# Reading mutations in a minibinder for a histidine phosphatase family protein

The target is a histidine phosphatase family protein from Xanthomonadales, possibly a single domain of it: MSNSPRLTLFRHAHAESPVSGQGDHERSLSARGVEEARAAGQWLAAQAAPQSVLVSSSRRTQETWEQARWNGAPAAQTESRIYEATPGQLLDILDAQGDADVLLVGHNPGFEELVALLTSGVSGDHRGMPPGGIAVLSRPPGSAWEPACATLLEFWSP

The starting design is a 65-residue minibinder: MSEGERKARLIDRWLREEGIEALDPYETVHYFRRLLERGDYREAERLFRNIRRRYEEWERRERNR

Structure prediction before any mutation:
Amino acid sequence: MSNSPRLTLFRHAHAESPVSGQGDHERSLSARGVEEARAAGQWLAAQAAPQSVLVSSSRRTQETWEQARWNGAPAAQTESRIYEATPGQLLDILDAQGDADVLLVGHNPGFEELVALLTSGVSGDHRGMPPGGIAVLSRPPGSAWEPACATLLEFWSP
Amino acid sequence: MSEGERKARLIDRWLREEGIEALDPYETVHYFRRLLERGDYREAERLFRNIRRRYEEWERRERNR
Repeated sequence: MSNSPRLTLFRHAHAESPVSGQGDHERSLSARGVEEARAAGQWLAAQAAPQSVLVSSSRRTQETWEQARWNGAPAAQTESRIYEATPGQLLDILDAQGDADVLLVGHNPGFEELVALLTSGVSGDHRGMPPGGIAVLSRPPGSAWEPACATLLEFWSP
Repeated sequence: MSEGERKARLIDRWLREEGIEALDPYETVHYFRRLLERGDYREAERLFRNIRRRYEEWERRERNR
């Protein structure tokens, strides 16, 4: 009995401004961001578990998942293509996942634009996704993640 | 402090205080640059308009406090 595939988009929590000489990729979570990630993890643990977890290579996304993950969470894979990804690049990543339930940890603006693209068909018409925010989308089985294919099941933020 | 510095501080305050709705300016600039490098100018313009809209919404709320 196959259910509709789910996509969970988890935007990294609040990050520090860069210190002198630090690149964007190396920015860490703030103390507030750690609290946000932990709260997001508590919420995620109460949801249906994803089958795979892909995390952007940046420090802030890696730290977000480390703070959020719960006992029994799937092992995460680092997917560097999520860093600064556009909706189109994110769709390419998702195509490799087939009908699996996938959780991505990544960044705006790409994530909030992808939510809009998948639900309304226009990437610029989005509700906004705050730091540590989570969107859960579903689509019919046997289809693909494409414009206007998905229903927004849940939208949570800290 | 110059006028440019004052505006930068106001925008920085907006991003910090909005929390949930605030844009991360560093990731946004990196993303914007990639759009320009690929020639995705329509998408870059759309992003800019959305950022402006969010700031204007925040500014209106500040006036009503």

All structures and binding effects here are computed rather than measured, and they may be mistaken.

The target site has a basic pocket (R11, H12, R60, H107), loop surfaces around P18 and E84, and a helix carrying P109, E112 and E113. Binder helix 2 meets it with Y26, E27, H30, Y31 and R34, while helix 3 adds L47 and R54. Mutations are always in the binder, and each variant is built on and compared with the running best, initially the starting design.

## R38M and R46E

Are R38M and R46E predicted to hurt or help binding? They hurt, and neither is kept.

Beforehand, R38 in helix 2 only grazes target T86, and R46 in helix 3 grazes target S123 and G124. The variant cannot be placed reliably. Losing two positive charges and adding a negative one may suit this partly acidic surface poorly.

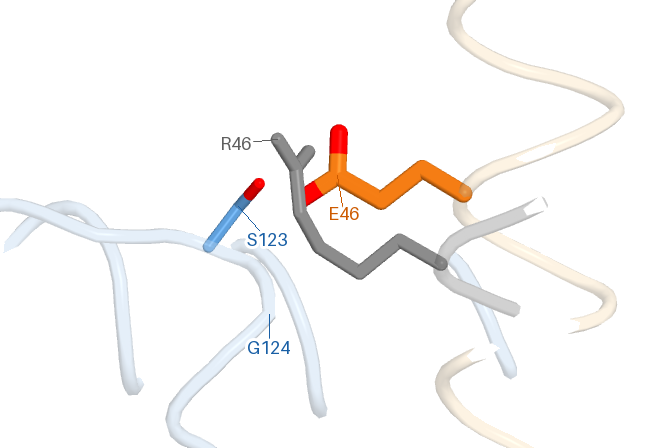
R46E beside target S123 and G124, with the old side chain gray, the new one orange and target residues blue. These views use one predicted model apiece and draw its polar contacts as dashes; a bond that most other predictions lack is treated as absent in the text.

## T28S and L35K

What affinity change is expected from T28S with L35K? A large decrease, so the starting design stays.

Both sit in helix 2, where T28 brushes target P109 and L35 brushes target T86. Such light contacts hardly explain why no dependable pose remains. Both mutations reduce hydrophobic character, which might disturb the binder's own packing.

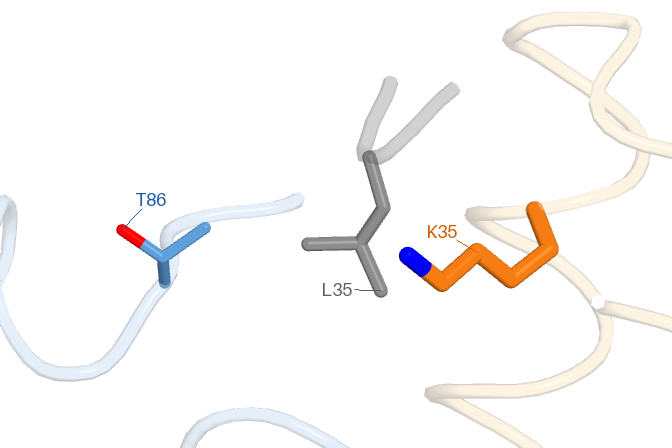
L35K near target T86, with the variant laid onto the earlier pose.

## I20Y and R46E

Does predicted binding rise after I20Y and R46E? No, it falls, and the pair is dropped.

Loop residue I20 originally skims target P131, as R46 does target S123 and G124, but the variant's position is uncertain. R46E has now appeared in two setbacks, which casts suspicion on it without isolating its effect.

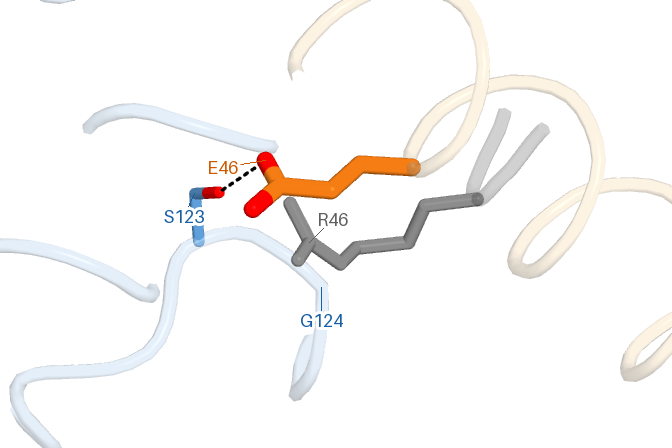
R46E with target S123 and G124.

## E27R and R38H

Is modelled binding enhanced by E27R with R38H? No, it is greatly diminished, and both are discarded.

E27 forms salt bridges with target R11 and R60, hydrogen-bonds to target H12 and H107, and rests against target N108. The variant has no trustworthy pose. Arginine would bring positive charge into a pocket suited to an anion, a likelier cause than the change at peripheral R38, though the two are not separated.

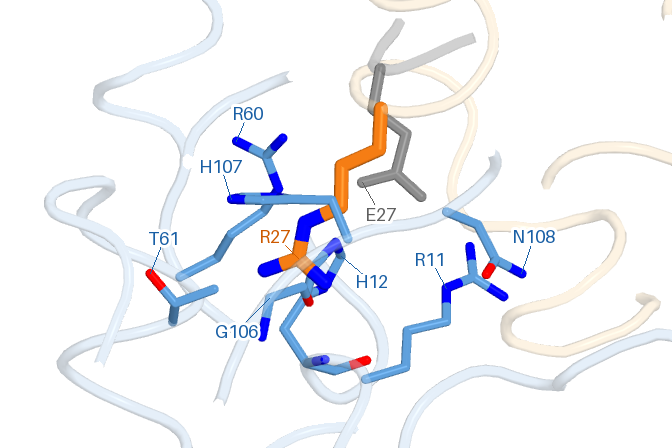
E27R overlaid on the earlier pose, among target residues including R11, H12, R60 and H107.

## W14V and I20L

How do W14V and I20L affect the computed bound state? It is about as stable as before, so the running best stands.

W14 in helix 1 has no lasting target contact, whereas valine just reaches target F155 and S157. Position 20 loses its faint touch on target P131. Elsewhere, binder E18 and Y31 gain packing against target P130 and E84 respectively, without evident net benefit.

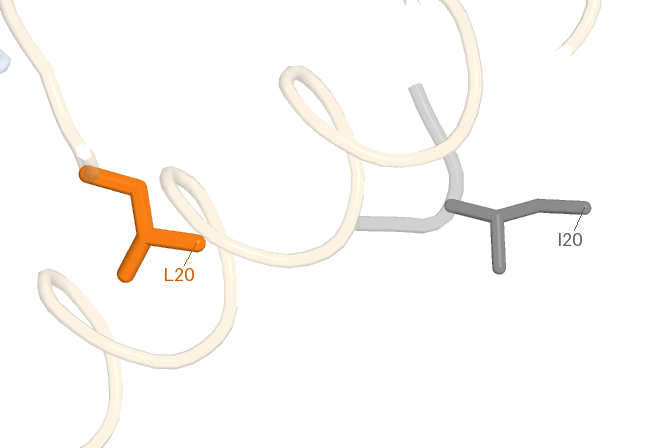
I20L, with the old binder laid onto the new pose and no target residue close enough to draw.

## Y26D

Should we expect Y26D to hurt or help binding? It is predicted to hurt badly and is rejected.

The tyrosine in helix 2 lies against target S17, P18 and R27. With aspartate, no convincing complex emerges. An aromatic ring offers a broad face to proline and arginine, and a short carboxylate apparently cannot replace it, even near a positive charge.

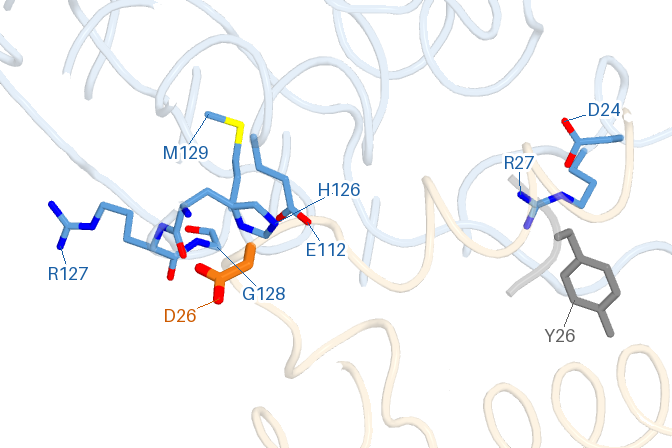
Y26D overlaid on the earlier pose, with target residues including D24, R27 and E112.

## H30Y and L47N

What is the expected affinity change for H30Y with L47N? A steep decrease, so neither carries forward.

H30 contacts target D24 and hydrogen-bonds to target E84, while L47 leans on target P109. The variant's placement is unresolved. Tyrosine may be too bulky to keep the hydrogen bond, and polar asparagine may be a poor partner for proline. Either could account for the loss.

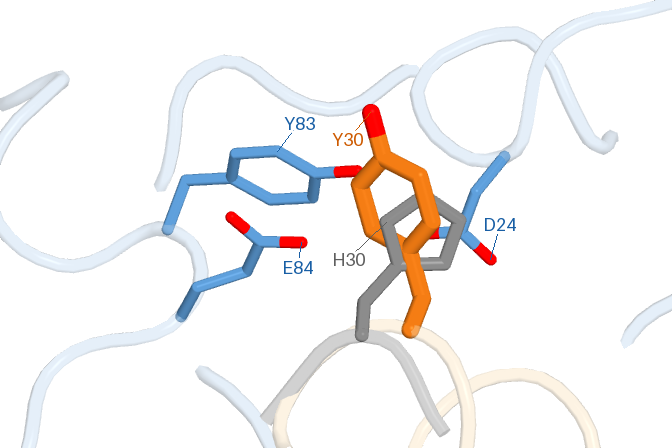
H30Y with target D24, Y83 and E84.

## E27Q

Does computed binding rise after E27Q? No, it falls sharply, and glutamate stays.

Glutamine has nearly the same shape and can still hydrogen-bond, but it cannot form E27's salt bridges with target R11 and R60. Since this change alone leaves no reliable pose, the negative charge itself seems to be what the pocket needs.

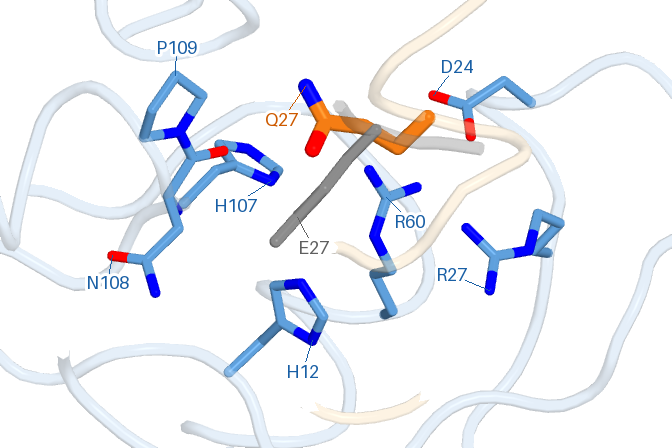
E27Q among target residues including H12, R60, H107 and N108.

## Y26H and N50H

Is predicted binding enhanced by Y26H with N50H? No, it is much diminished, and the pair is set aside.

Y26 covers target S17, P18 and R27, whereas N50 in helix 3 scarcely meets target E112. The variant finds no clear position. Histidine's smaller, more polar ring may be an inadequate substitute for tyrosine, although N50H could contribute.

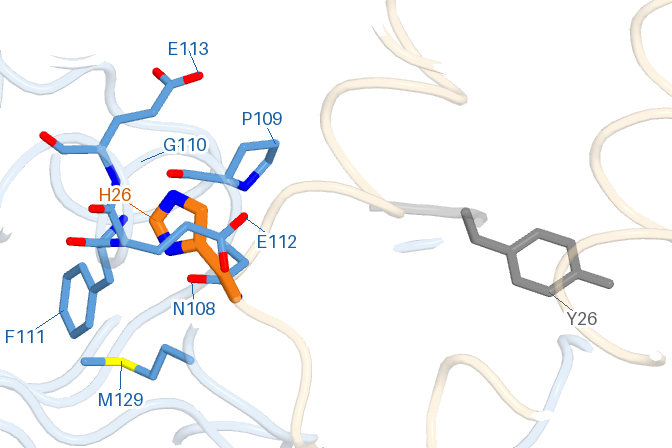
Y26H overlaid on the earlier pose, with target residues including N108, P109 and E112.

## F48Y and N50D

How would you characterise the impact of F48Y and N50D on the modelled bound state? It is strongly stabilised, and this variant becomes the running best.

Both lie in helix 3. Position 48 has no steady target contact before or after. Position 50 trades a slight touch on target E112 for a place near target E113, where like charges should repel. These local contacts do not explain the gain.

The binder's pose shifts, however. Its loop residue A22 now makes a backbone hydrogen bond to target N108 and meets target G128, while binder L23 settles on target P109. In exchange, binder D24 loses its salt bridge to target R27, Y26 leaves target S17, and E27 leaves target N108. The new seating may supply the benefit, but neither mutation can be credited alone.

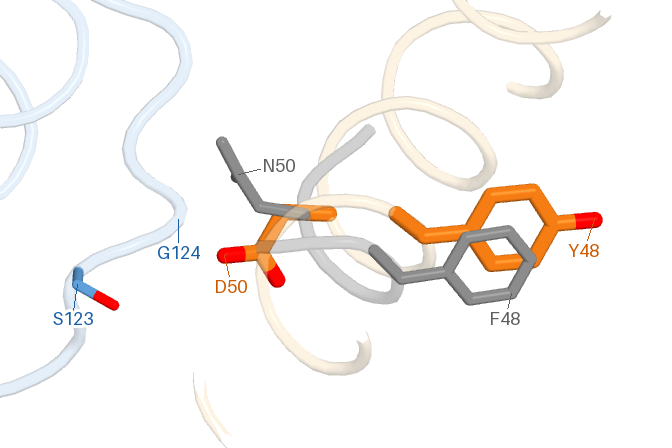
N50D and F48Y with target S123 and G124, the old binder laid onto the new pose.

## Y31V and D40N

Do Y31V and D40N hurt or help predicted binding? They hurt severely and are not retained.

In the running best, Y31 spans target E84 and P109, while loop residue D40 only skirts target T86 and Q89. The variant yields no credible pose. Valine is shorter than tyrosine and less comfortable in a helix, making it the more plausible, though unproven, cause.

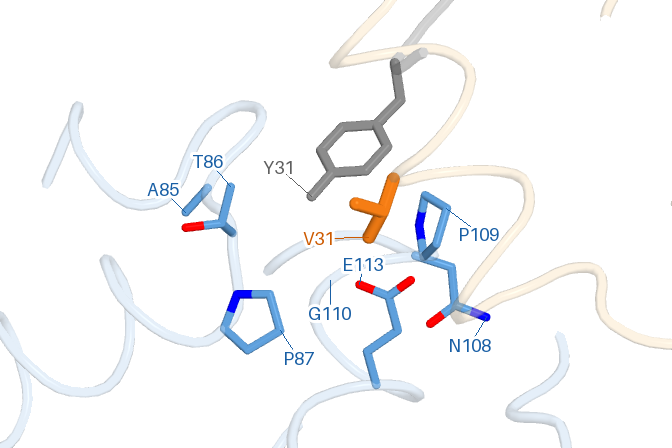
Y31V overlaid on the earlier pose, with target residues including T86, P109 and E113.

## I51V

What happens to expected affinity with I51V? It decreases, so isoleucine remains.

Neither side chain at this helix 3 position holds a contact with the target, so the interface offers no direct explanation. Removing a single carbon may loosen the packing that supports the binding helices.

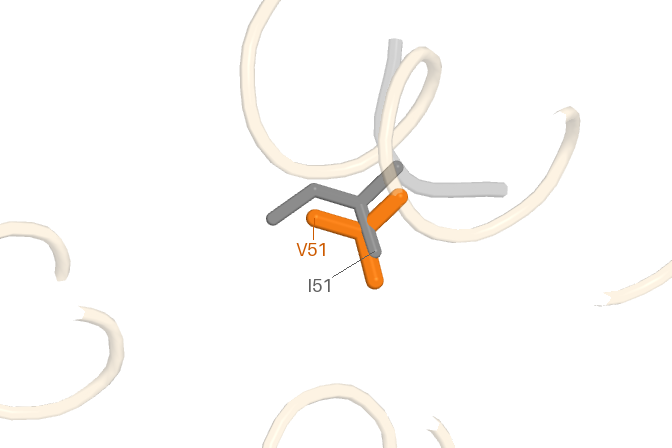
I51V, with no target residue near enough to show.

## Y26D with Y48 and D50 in place

Does predicted binding rise when Y26D is made in this background? No, it falls a long way, and tyrosine is kept.

Tyrosine's packing against target P18 and R27 gives way to an aspartate that touches target R11 but also approaches negatively charged target E112. Binder R38 loses a hydrogen bond to target Q89, and D50 is no longer close to target E113. Lost ring packing, perhaps compounded by repulsion, is a reasonable reading.

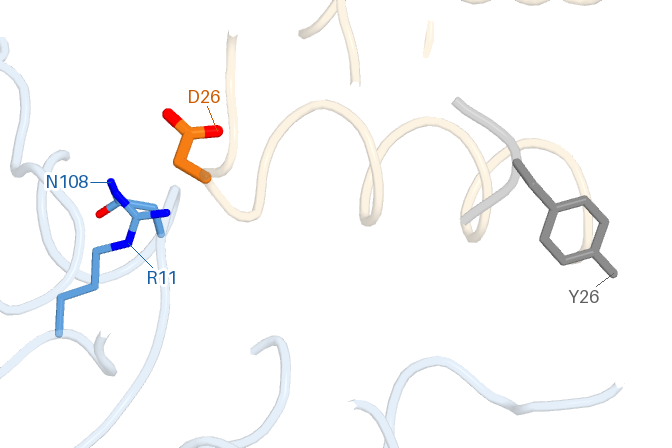
Y26D with target R11 and N108, the old binder laid onto the new pose.

## R54H

Is computed binding enhanced by R54H? No, it is heavily diminished, and the running best is unchanged.

From helix 3, R54 forms a salt bridge with target E112 and lies against target H126. With histidine, the binder has no well-defined placement. This shorter, stiffer and mostly neutral side chain changes both reach and charge, so this variant cannot tell us which matters.

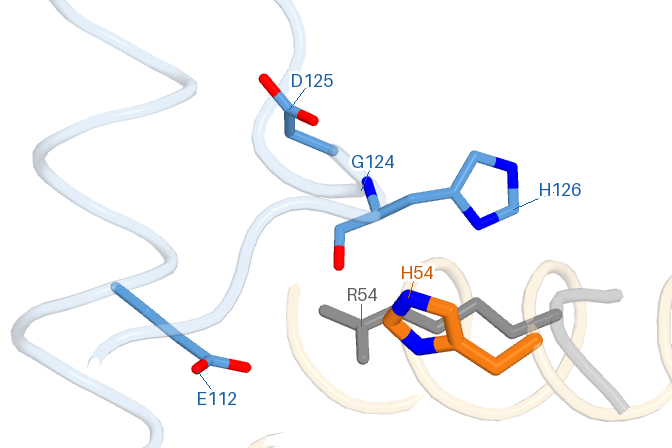
R54H overlaid on the earlier pose, with target E112, G124, D125 and H126.

## Y26M and R46K

What do Y26M and R46K do to the predicted bound state? They destabilise it greatly, and both are dropped.

Y26 rests on target P18 and R27, and R46 now has a salt bridge to target E113 and a hydrogen bond to target S123. No dependable pose survives the mutations. Methionine lacks the flat ring, while lysine keeps the charge but changes the hydrogen-bonding geometry, so either may be responsible.

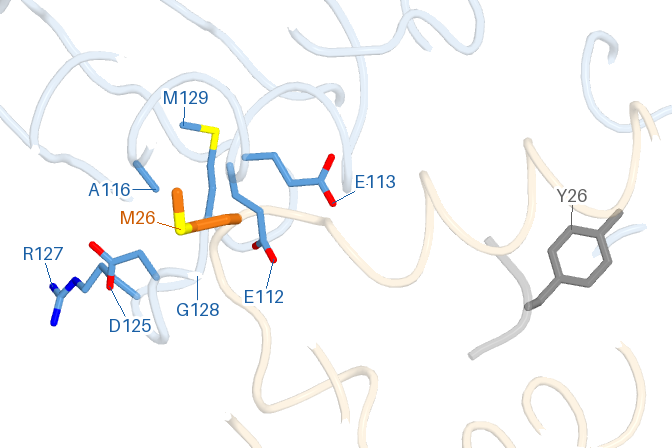
Y26M overlaid on the earlier pose, with target residues including E112, E113 and M129.

## R54M

Is R54M expected to hurt or help binding? Neither, so arginine stays.

Methionine gives up the salt bridge to target E112 but still lies against target H126. The bridge therefore looks dispensable, and its loss alone cannot explain R54H. A long, flexible side chain that can pack here seems more important than charge.

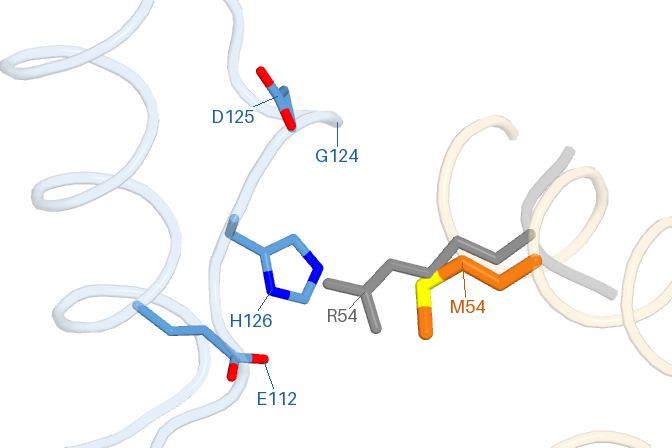
R54M with target E112, G124, D125 and H126.

## E27V and R54F

Which way does expected affinity move with E27V and R54F? Far downward, and neither is adopted.

The variant cannot be positioned with any certainty. Valine cannot reproduce E27's salt bridges to target R11 and R60 or its hydrogen bond to target H12, which fits the lesson of E27Q. A rigid phenylalanine may also sit poorly where R54 meets target E112 and H126, but its effect is not isolated.

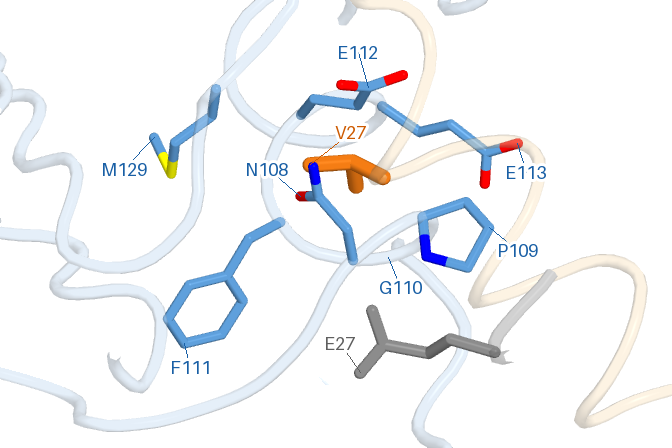
E27V overlaid on the earlier pose, with target residues including N108, P109 and E112.

## R34S

Does modelled binding rise after R34S? Yes, it rises, and the mutation joins the running best.

R34 in helix 2 packs against target E84 and forms a salt bridge with it. Serine keeps that partner through a hydrogen bond, while binder R38 loses its hydrogen bond to target Q89. The contacts alone do not explain the gain. Perhaps a small polar group engages the glutamate with less crowding, or at less cost than immobilising an arginine.

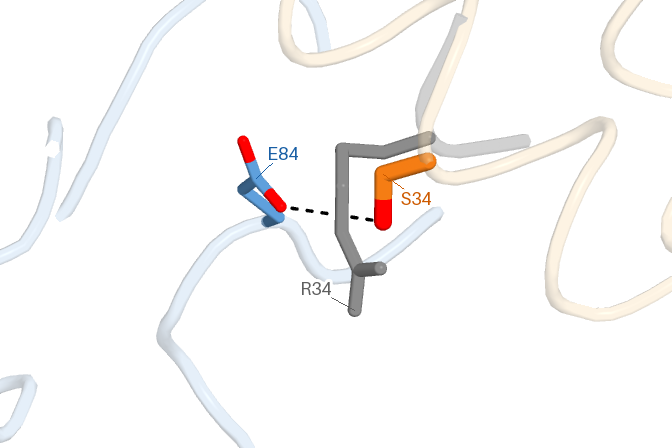
R34S beside target E84.

## Y26D with S34 in place

Is predicted binding enhanced by Y26D alongside S34? No, it is drastically diminished, and the mutation is rejected.

Here Y26 nestles against target P18, D24 and R27, and the aspartate variant has no reliable pose. The same outcome in three backgrounds suggests a persistent need for tyrosine's packing surface.

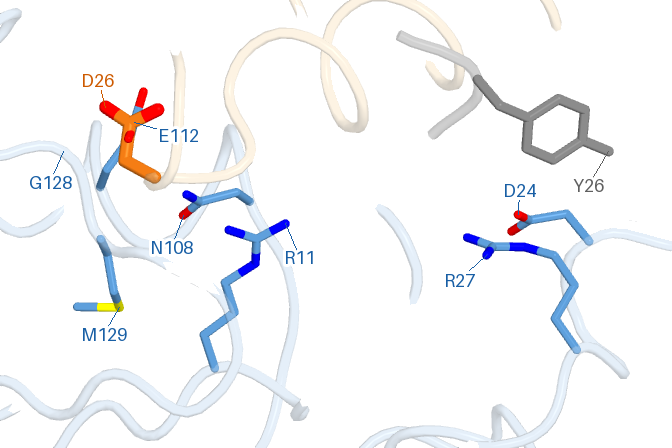
Y26D overlaid on the earlier pose, with target residues including R11, D24, R27 and E112.

## What this target wants from a binder

The best design overall carries R34S, F48Y and N50D, and is predicted to bind far better than the start, with a confidently modelled interface.

Its sequence is: MSEGERKARLIDRWLREEGIEALDPYETVHYFRSLLERGDYREAERLYRDIRRRYEEWERRERNR

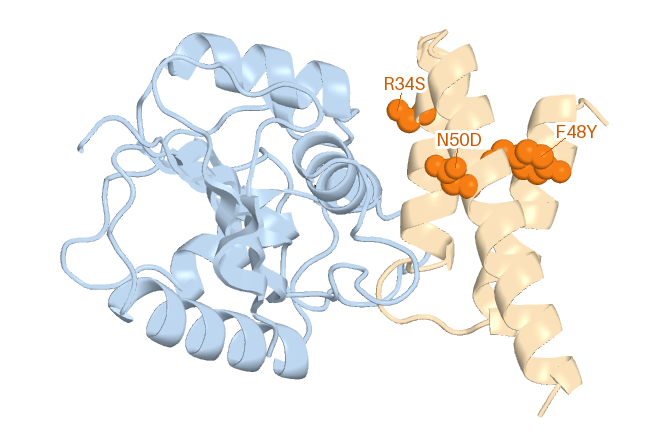
The whole final complex, with the target pale blue, the binder pale orange and side chains that differ from the start as orange spheres.

The predictions favor two anchors on binder helix 2: a negatively charged glutamate at 27 for target R11, H12 and R60, and a broad tyrosine ring at 26 for target P18, D24 and R27. Small, polar serine at 34 is preferred to arginine beside target E84. Keeping binder H30 and Y31 against target E84, Y31 and L47 against target P109, and R46 paired with target E113 also looks favorable, though that evidence comes from paired mutations.

At binder position 54, long, flexible arginine and methionine both serve. Y48 and D50 are favored together, with a pose that brings the backbone of binder A22 to target R11 and N108, and binder L23 onto target P109.

The predictions argue against neutralising or reversing the binder's charge at 27, replacing the tyrosine at 26 with aspartate, placing histidine at 54, or trimming I51, which matters even without a steady contact with the target.